Reading a minibinder interface with sarcosine oxidase subunit gamma

The starting design is a 92-residue minibinder set against sarcosine oxidase subunit gamma from Alphaproteobacteria.

Starting design: GKTTYIVSLFDDNEKEVFKKKLELDKDDDKKAFKIAIKELRKAYKKERKKYKIEPLSIYVPLDFSAERFKKLAKYVKKNKDLPGAQVYLSDN

Target: MSNAVTALNGANYQGLATIADQGLTGMITLRGDLASAGIKAAVKSVTDLDVPAQRQALMGKGTAALWMSPDELLLLCPYAEVNTRIAGIEAALKGHHFLAVNVSDARTFLRISGSGAREVLAKLCPVDLSPEAFTPGMFRRTRMAQVPAAFWLDETGTFHLICFRSVADYAFELLKVSAQPGGEVGLYA

Computed backbone of the complex, before any changes:
Amino acid sequence: MSNAVTALNGANYQGLATIADQGLTGMITLRGDLASAGIKAAVKSVTDLDVPAQRQALMGKGTAALWMSPDELLLLCPYAEVNTRIAGIEAALKGHHFLAVNVSDARTFLRISGSGAREVLAKLCPVDLSPEAFTPGMFRRTRMAQVPAAFWLDETGTFHLICFRSVADYAFELLKVSAQPGGEVGLYA
Amino acid sequence: GKTTYIVSLFDDNEKEVFKKKLELDKDDDKKAFKIAIKELRKAYKKERKKYKIEPLSIYVPLDFSAERFKKLAKYVKKNKDLPGAQVYLSDN
């Protein structure tokens, strides 16, 4: 198929928080020795960012670098550029042990924004999302109810969430249930 | 009727090291909350000997009312011997 669309096709819900499909995004799974100069250079070339530390998300202009595990990153870039940037990684790491895979069409990318965003996520994910415990730049890989999800908080107070494309509708409905008006709990009030 | 509560503990690698399902009386939330907290405390004291526990969790159904959720969340927070314990919605 030459015309890509997201699973949620621009879905948007406005409740206690705004939950929105962020659209097509280039996503690269990069595995290797994260301490190596090669991986650091590759990440810099794709994202203009450093390698994130444990449980850290770094964001740039249309890019991000997310710490997934001790040997795995998820890199975000413009959708149209993903294959070119993978080719750049492959050239930079020629002869080294690594894996760079385009996973853009296997993921769903959501934003949760507004004053209720922390509470909406806090009711679904076993992560302490109090303002003192979860600050901008922090990243967590966790469960949202029954499905794997990963999310981070940016400097504007917006949460970014990634899950598998196959569970996109389920994930969106969970967030809607948590964000329905009348569902205020006041967890952090 | 009964409400399903799930008491869970995760280690610092997000591995579930304890899970217990409790079917508790829908008509007496104060008693149900006390039982759920007692089970969470018992599991935490045991499992922290072997694992670095993060987080301590009580799961309630997706249709758990906001009023009941708020009451349970406040009750859990009062238990200072259960650091970082929280209540979550789940479709289990």
């Amino acid at each position: 198929m030459s015309n890509a669309v997201t699973a949620l096709n621009g879905a948007n819900y406005q409740g206690l928080a705004t939950i929105a499909d962020q659209g097509l995004t280039g996503m690269i799974t990069l595995r290797g020795d994260l301490a190596s100069a090669g991986i650091k250079a590759a990440v810099k070339s794709v994202t203009d960012l450093d390698v994130p530390a444990q449980r850290q998300a770094l964001m740039g202009k249309g890019t991000a670098a997310l710490w997934m595990s001790p040997d795995e990153l998820l890199l975000l870039c413009p959708y149209a550029e993903v294959n070119t940037r993978i080719a750049g990684i492959e050239a930079a790491l020629k002869g080294h042990h690594f894996l760079a895979v385009n996973v853009s069409d296997a993921r769903t990318f959501l934003r949760i924004s507004g004053s209720g965003a922390r509470e909406v996520l806090a009711k679904l994910c076993p992560v302490d999302l109090s303002p003192e415990a979860f600050t901008p730049g922090m990243f967590r890989r966790t469960r949202m109810a029954q499905v794997p999800a990963a999310f981070w908080l940016d400097e504007t107070g917006t949460f970014h969430l990634i899950c598998f494309r196959s569970v996109a509708d389920y994930a969106f409905e969970l967030l809607k249930v948590s964000a329905q008006p009348g569902g205020e709990v006041g967890l952090y009030a | 009727g009964k409400t399903t509560y799930i008491v869970s503990l995760f280690d610092d690698n997000e591995k579930e090291v304890f899970k217990k399902k409790l079917e508790l009386d829908k008509d007496d939330d104060k008693k149900a909350f006390k039982i759920a907290i007692k089970e969470l405390r018992k599991a935490y004291k045991k499992e922290r000997k072997k694992y670095k526990i993060e987080p301590l969790s009580i799961y309630v159904p997706l249709d758990f009312s906001a009023e009941r959720f708020k009451k349970l969340a406040k009750y859990v927070k009062k238990n200072k011997d259960l650091p970082g314990a929280q209540v979550y919605l789940s479709d289990n």

The binder's fourth strand lies along target Lys123, Cys125 and Pro126, while its second helix rests against the target loop carrying Gly183 and Val185. Its first and third strands reach target Arg143, and its tail meets target Tyr170. Every structure and outcome here is computed, and none is measured. Each step mutates the binder and compares the result with the parent sequence, meaning the best design so far.

1. Q: Loop residue Glu14 forms a salt bridge with target Arg140 and hydrogen-bonds to the Thr142 backbone. What does p.Glu14Gln do? A: It scores about level with the parent sequence and is not kept. Gln14 only grazes target Arg141 and Thr142, while binder Asp91 gains a backbone hydrogen bond to target Gln146. The salt bridge appears dispensable.

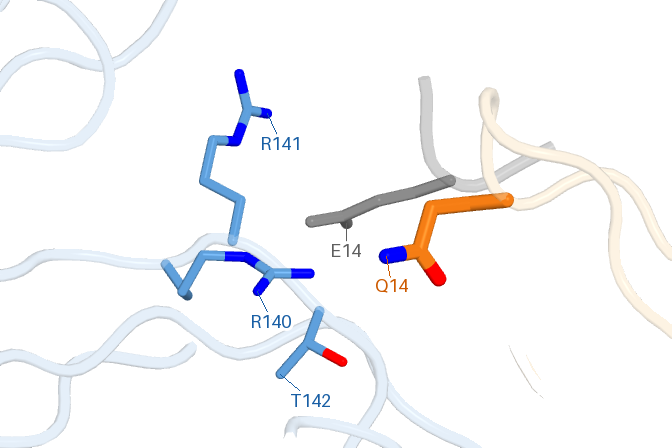
The p.Glu14Gln site, with the old side chain gray, the new one orange, and target Arg140, Arg141 and Thr142 blue. The close-ups each come from a single predicted structure, whose polar contacts are dashed; a bond that most other predictions lack is treated as absent in the text.

2. Q: Pro55, in the third strand, rests on target Pro126. How does p.Pro55Ile fare? A: It is favored by the calculation and carried forward. Ile55 touches the same proline, so the contacts alone do not explain the gain. Isoleucine may simply suit a strand better.

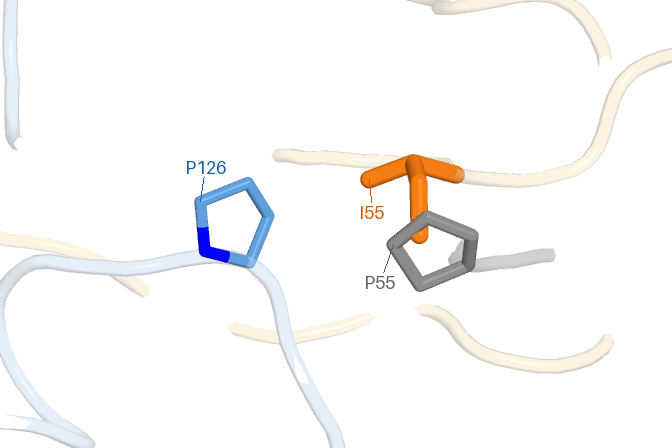
The p.Pro55Ile site with target Pro126.

3. Q: Asp91, in the tail, lies against target Tyr170 and hydrogen-bonds to it. What follows from p.Asp91Tyr? A: It is predicted to diminish binding sharply and is dropped. Tyr91 contacts Tyr170 and Leu174 on the target helix but lacks the hydrogen bond. A small polar group probably suits this spot better than a bulky ring.

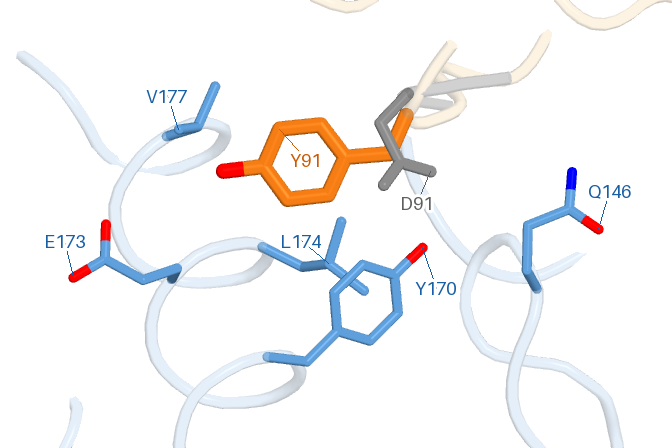
The p.Asp91Tyr site with target Gln146, Tyr170 and Leu174.

4. Q: Phe10, in the first strand, leans on target Arg143. Does p.Phe10Ile matter? A: The prediction hardly moves, and Phe10 stays. Ile10 has no lasting contact with the target, suggesting that the ring contributes little here.

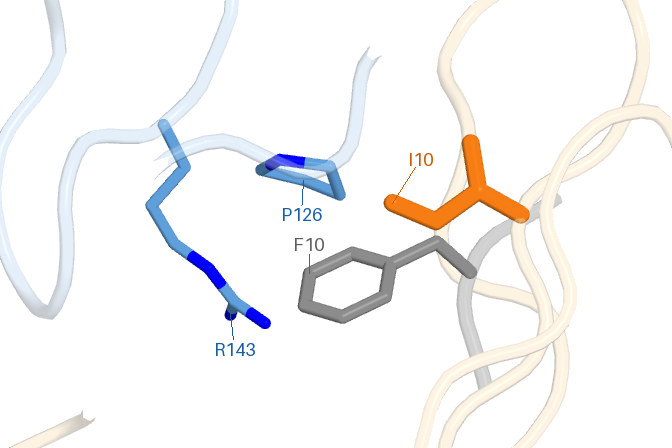
The p.Phe10Ile site with target Pro126 and Arg143.

5. Q: Ser90, in the fourth strand, hydrogen-bonds to target Gln146. Where does p.Ser90Thr rank? A: It scores above the parent sequence and is kept. Thr90 retains the bond and reaches target Ala145, while the backbone of binder Asp91 also bonds to Gln146. The added methyl group likely supplies useful nonpolar contact.

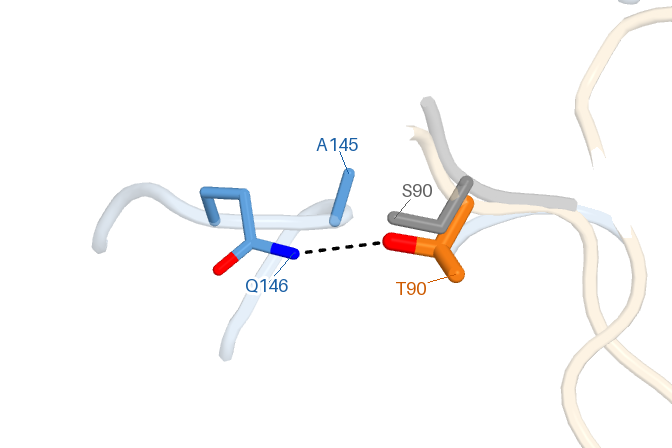
The p.Ser90Thr site with target Ala145 and Gln146.

6. Q: Tyr88, in the same strand, lies across target Lys123, Cys125 and Pro126. What comes of p.Tyr88Asn? A: It is predicted to boost binding greatly and joins the parent sequence. Asn88 hydrogen-bonds to the target backbone at Ala122 and Cys125. Binder Gln86 gains a bond to the Cys125 backbone too, binder Ile55 reaches target Val127, and the backbone of binder Asp12 bonds to target Arg55. The compact amide probably satisfies exposed backbone where the target helix ends, letting the chains settle closer.

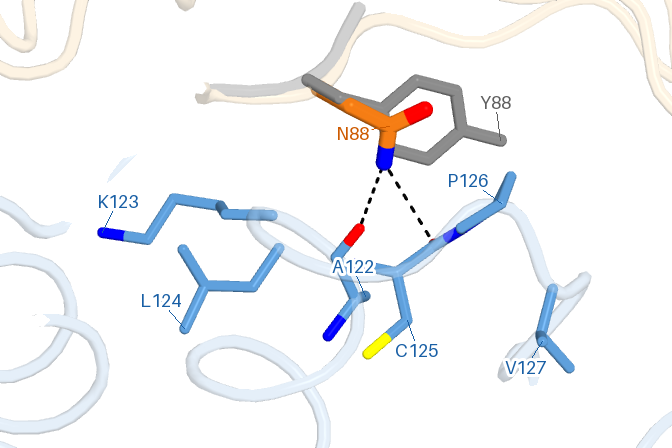
The p.Tyr88Asn site with target Ala122 through Val127.

7. Q: Phe69, in the second helix, sits against target Lys123 and Val185. What about p.Phe69His? A: The result is a near tie, so Phe69 remains. His69 keeps both neighbors, suggesting that either ring serves. Binder Gln86 shifts its bond from the target backbone at Cys125 to Val127, and binder Leu89 loses touch with target Leu124.

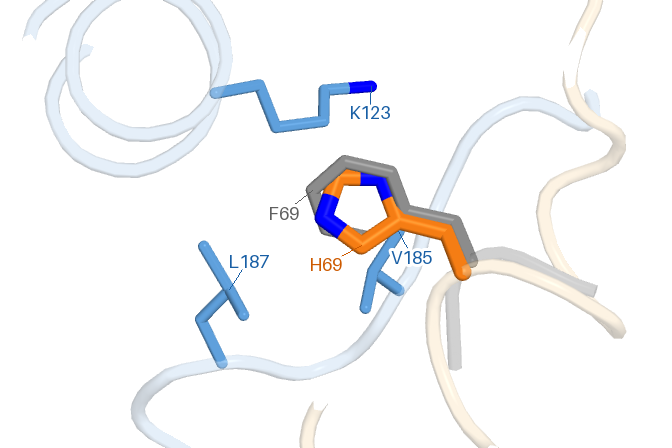
The p.Phe69His site with target Lys123, Val185 and Leu187.

8. Q: Leu89, in the fourth strand, bonds backbone to backbone with target Lys123 and touches both it and Leu124. How does p.Leu89Tyr compare? A: It ranks about the same and is set aside. Tyr89 loses the Leu124 contact but keeps the backbone bond, which may be what counts.

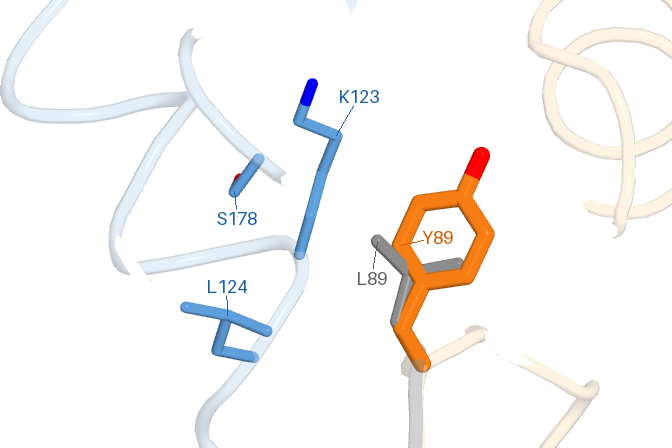
The p.Leu89Tyr site with target Lys123, Leu124 and Ser178.

9. Q: Tyr59, in the third strand, hydrogen-bonds to target Arg143. What is the effect of p.Tyr59Phe? A: Predicted binding is essentially unchanged, and Tyr59 stays. Phe59 meets target Pro126 instead, and binder Gln86 gains a bond to the target backbone at Val127. These contacts may offset the missing hydroxyl.

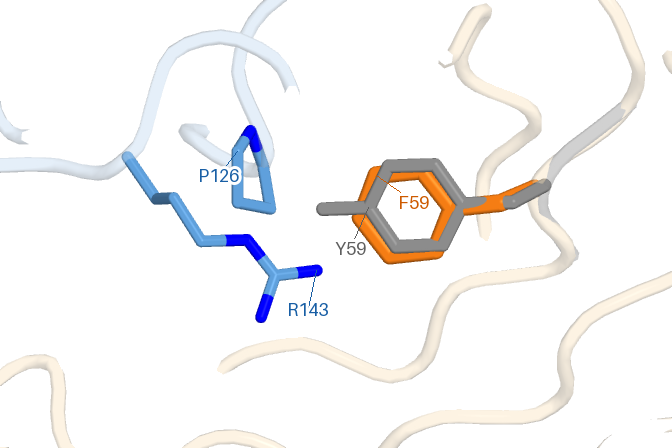
The p.Tyr59Phe site with target Pro126 and Arg143.

10. Q: Asn92, at the binder's C terminus, only brushes target Gln146. Does p.Asn92Thr make a difference? A: The calculation shows no real preference, so the parent sequence stands. Thr92 makes no consistent target contact, as might be expected at the rim of an interface.

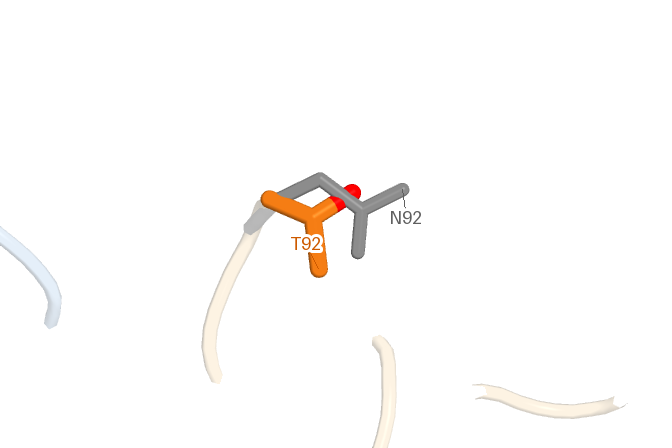
A close-up of p.Asn92Thr, with no target residue near enough to draw.

11. Q: What if p.Asn92Gly removes that side chain beside target Gln146? A: The outcome is neutral, and Asn92 remains. Gly92 still skims Gln146, though binder Asp91 loses its backbone bond to that residue. Neither this bond nor the terminal side chain seems essential.

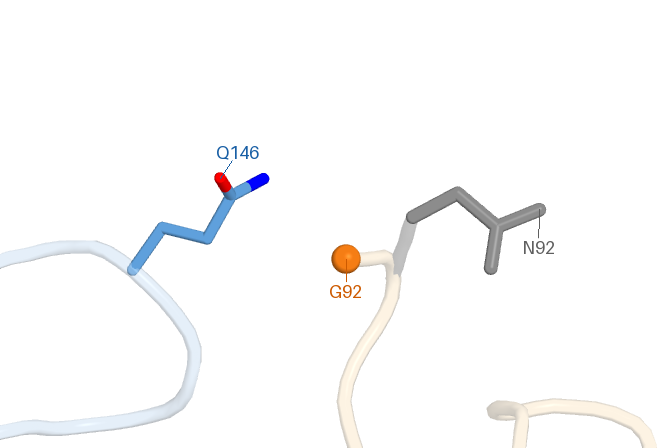
The p.Asn92Gly site with target Gln146.

12. Q: Thr90 touches target Ala145 and hydrogen-bonds to Gln146. How does p.Thr90Leu do? A: It roughly matches the parent sequence and is not adopted. Leu90 lies against both residues without the bond, and binder Asp91 adds contact with target Gln146. Since threonine and leucine both reach Ala145 and serine does not, that contact may matter more than a hydroxyl.

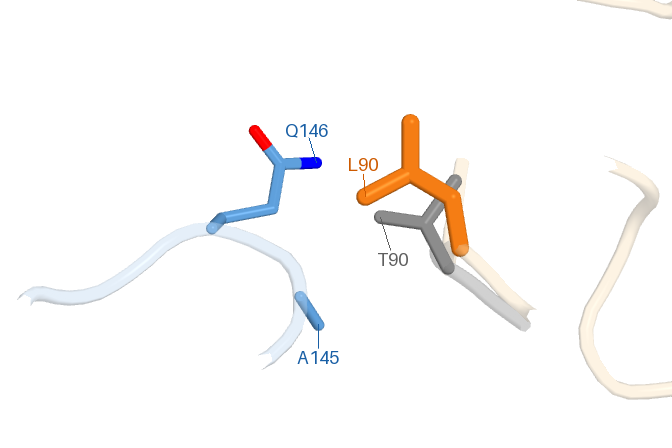
The p.Thr90Leu site with target Ala145 and Gln146.

13. Q: Lys70, in the second helix, contacts target Val185. What does p.Lys70Leu bring? A: The ranking barely changes, and Lys70 stays. Leu70 keeps the contact, binder Ala66 and Phe69 reach target Val185 and Leu187 respectively, and binder Leu89 loses target Leu124. The hydrocarbon portion of either side chain seems sufficient.

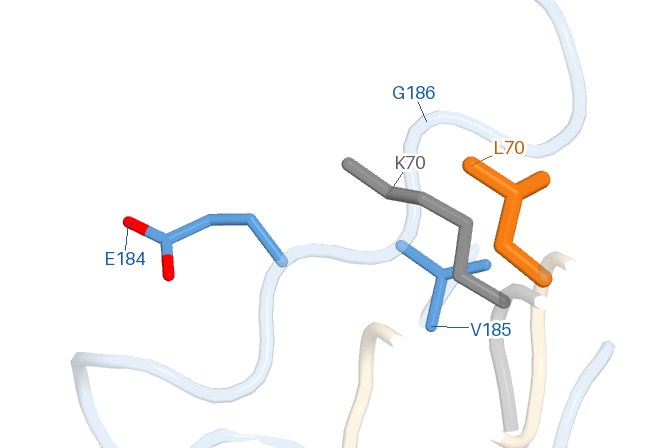
The p.Lys70Leu site with target Glu184, Val185 and Gly186.

14. Q: Ser57, in the third strand, has only glancing contact with target Pro126. What happens with p.Ser57Pro? A: It is strongly disfavored by the calculation and discarded. Pro57 holds no stable target contact, and binder Phe10 loses target Arg143. Proline lacks a backbone NH and may distort the strand, consistent with the gain from replacing binder Pro55.

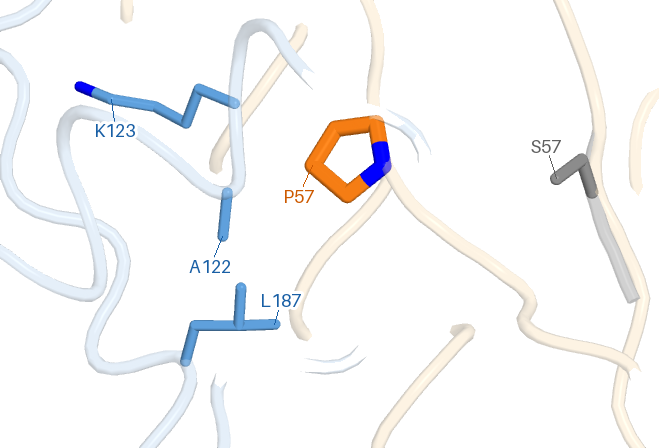
The p.Ser57Pro site, with the old binder overlaid on the new pose, and target Ala122, Lys123 and Leu187.

15. Q: Asn88 hydrogen-bonds to the target backbone at Ala122 and Cys125. Where does p.Asn88Asp land? A: It scores below the parent sequence, so Asn88 is retained. Asp88 loses those bonds and sits only loosely beside target Ala122 through Pro126. Aspartate is similar in size but cannot donate hydrogen bonds to backbone carbonyls, which likely explains the drop.

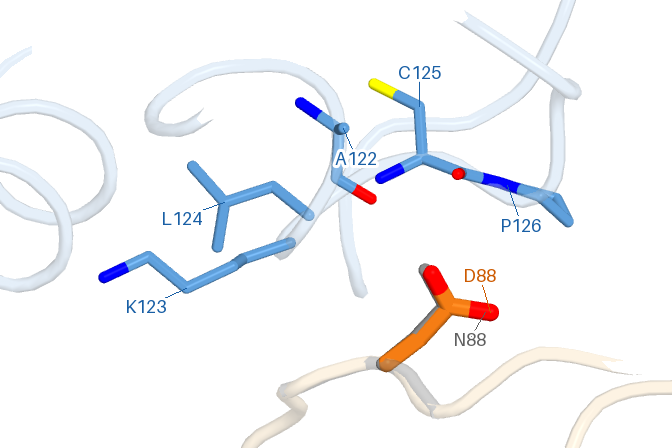
The p.Asn88Asp site with target Ala122 through Pro126.

16. Q: Leu89 contacts target Lys123 and Leu124 and shares a backbone bond with the former. What results from p.Leu89Lys? A: Predicted binding holds about steady, and Leu89 stays. Lys89 keeps only the backbone bond, again suggesting that the side chain is secondary. Binder Gln86 moves its bond from the target backbone at Cys125 to Val127.

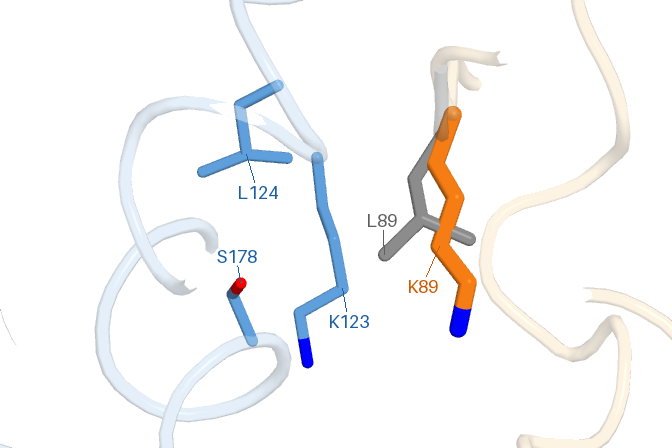
The p.Leu89Lys site with target Lys123, Leu124 and Ser178.

17. Q: Given the hydrogen bond from Tyr59 to target Arg143, how does p.Tyr59Trp fare? A: It is neither favored nor disfavored and is not carried forward. Trp59 spreads over target Pro126, Arg143 and Ala145 without the bond. The position appears to accept each of the aromatic side chains tried.

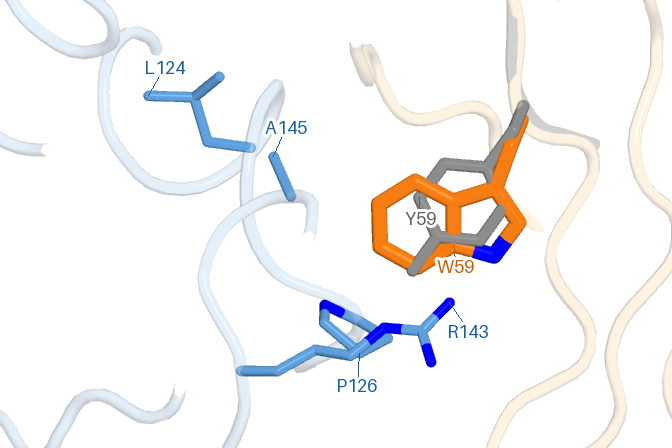
The p.Tyr59Trp site with target Pro126, Arg143 and Ala145.

The best design overall carries p.Pro55Ile+p.Tyr88Asn+p.Ser90Thr. It scores far above the starting design, and its interface is predicted with confidence.

Final design: GKTTYIVSLFDDNEKEVFKKKLELDKDDDKKAFKIAIKELRKAYKKERKKYKIEILSIYVPLDFSAERFKKLAKYVKKNKDLPGAQVNLTDN

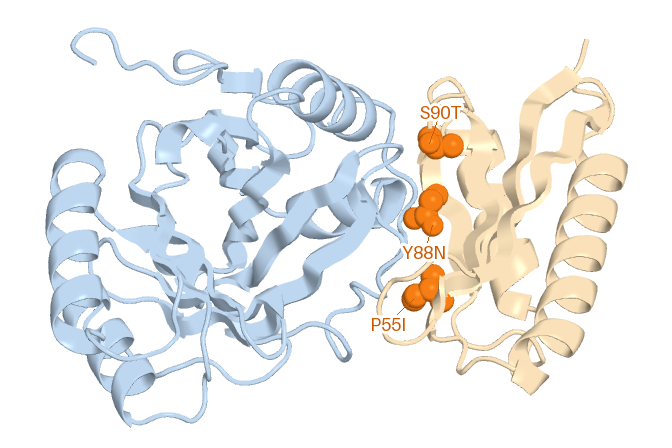
The final complex, with the target pale blue, the binder pale orange, and the side chains from p.Pro55Ile+p.Tyr88Asn+p.Ser90Thr as orange spheres.

The predictions favor a binder whose fourth strand reaches the target backbone from Ala122 to Cys125. Binder position 88 does best with asparagine, a compact hydrogen-bond donor, while position 89 seems to contribute mainly through its backbone. Position 90 benefits from enough nonpolar bulk to meet target Ala145, position 91 from an aspartate that bonds to target Tyr170, and position 55 from an isoleucine against target Pro126 and Val127. Binder positions 10, 14, 59, 69, 70 and 92 tolerate the replacements tried. The calculations argue against tyrosine or aspartate at binder position 88, tyrosine at 91, and proline at 55 or 57 in the third strand.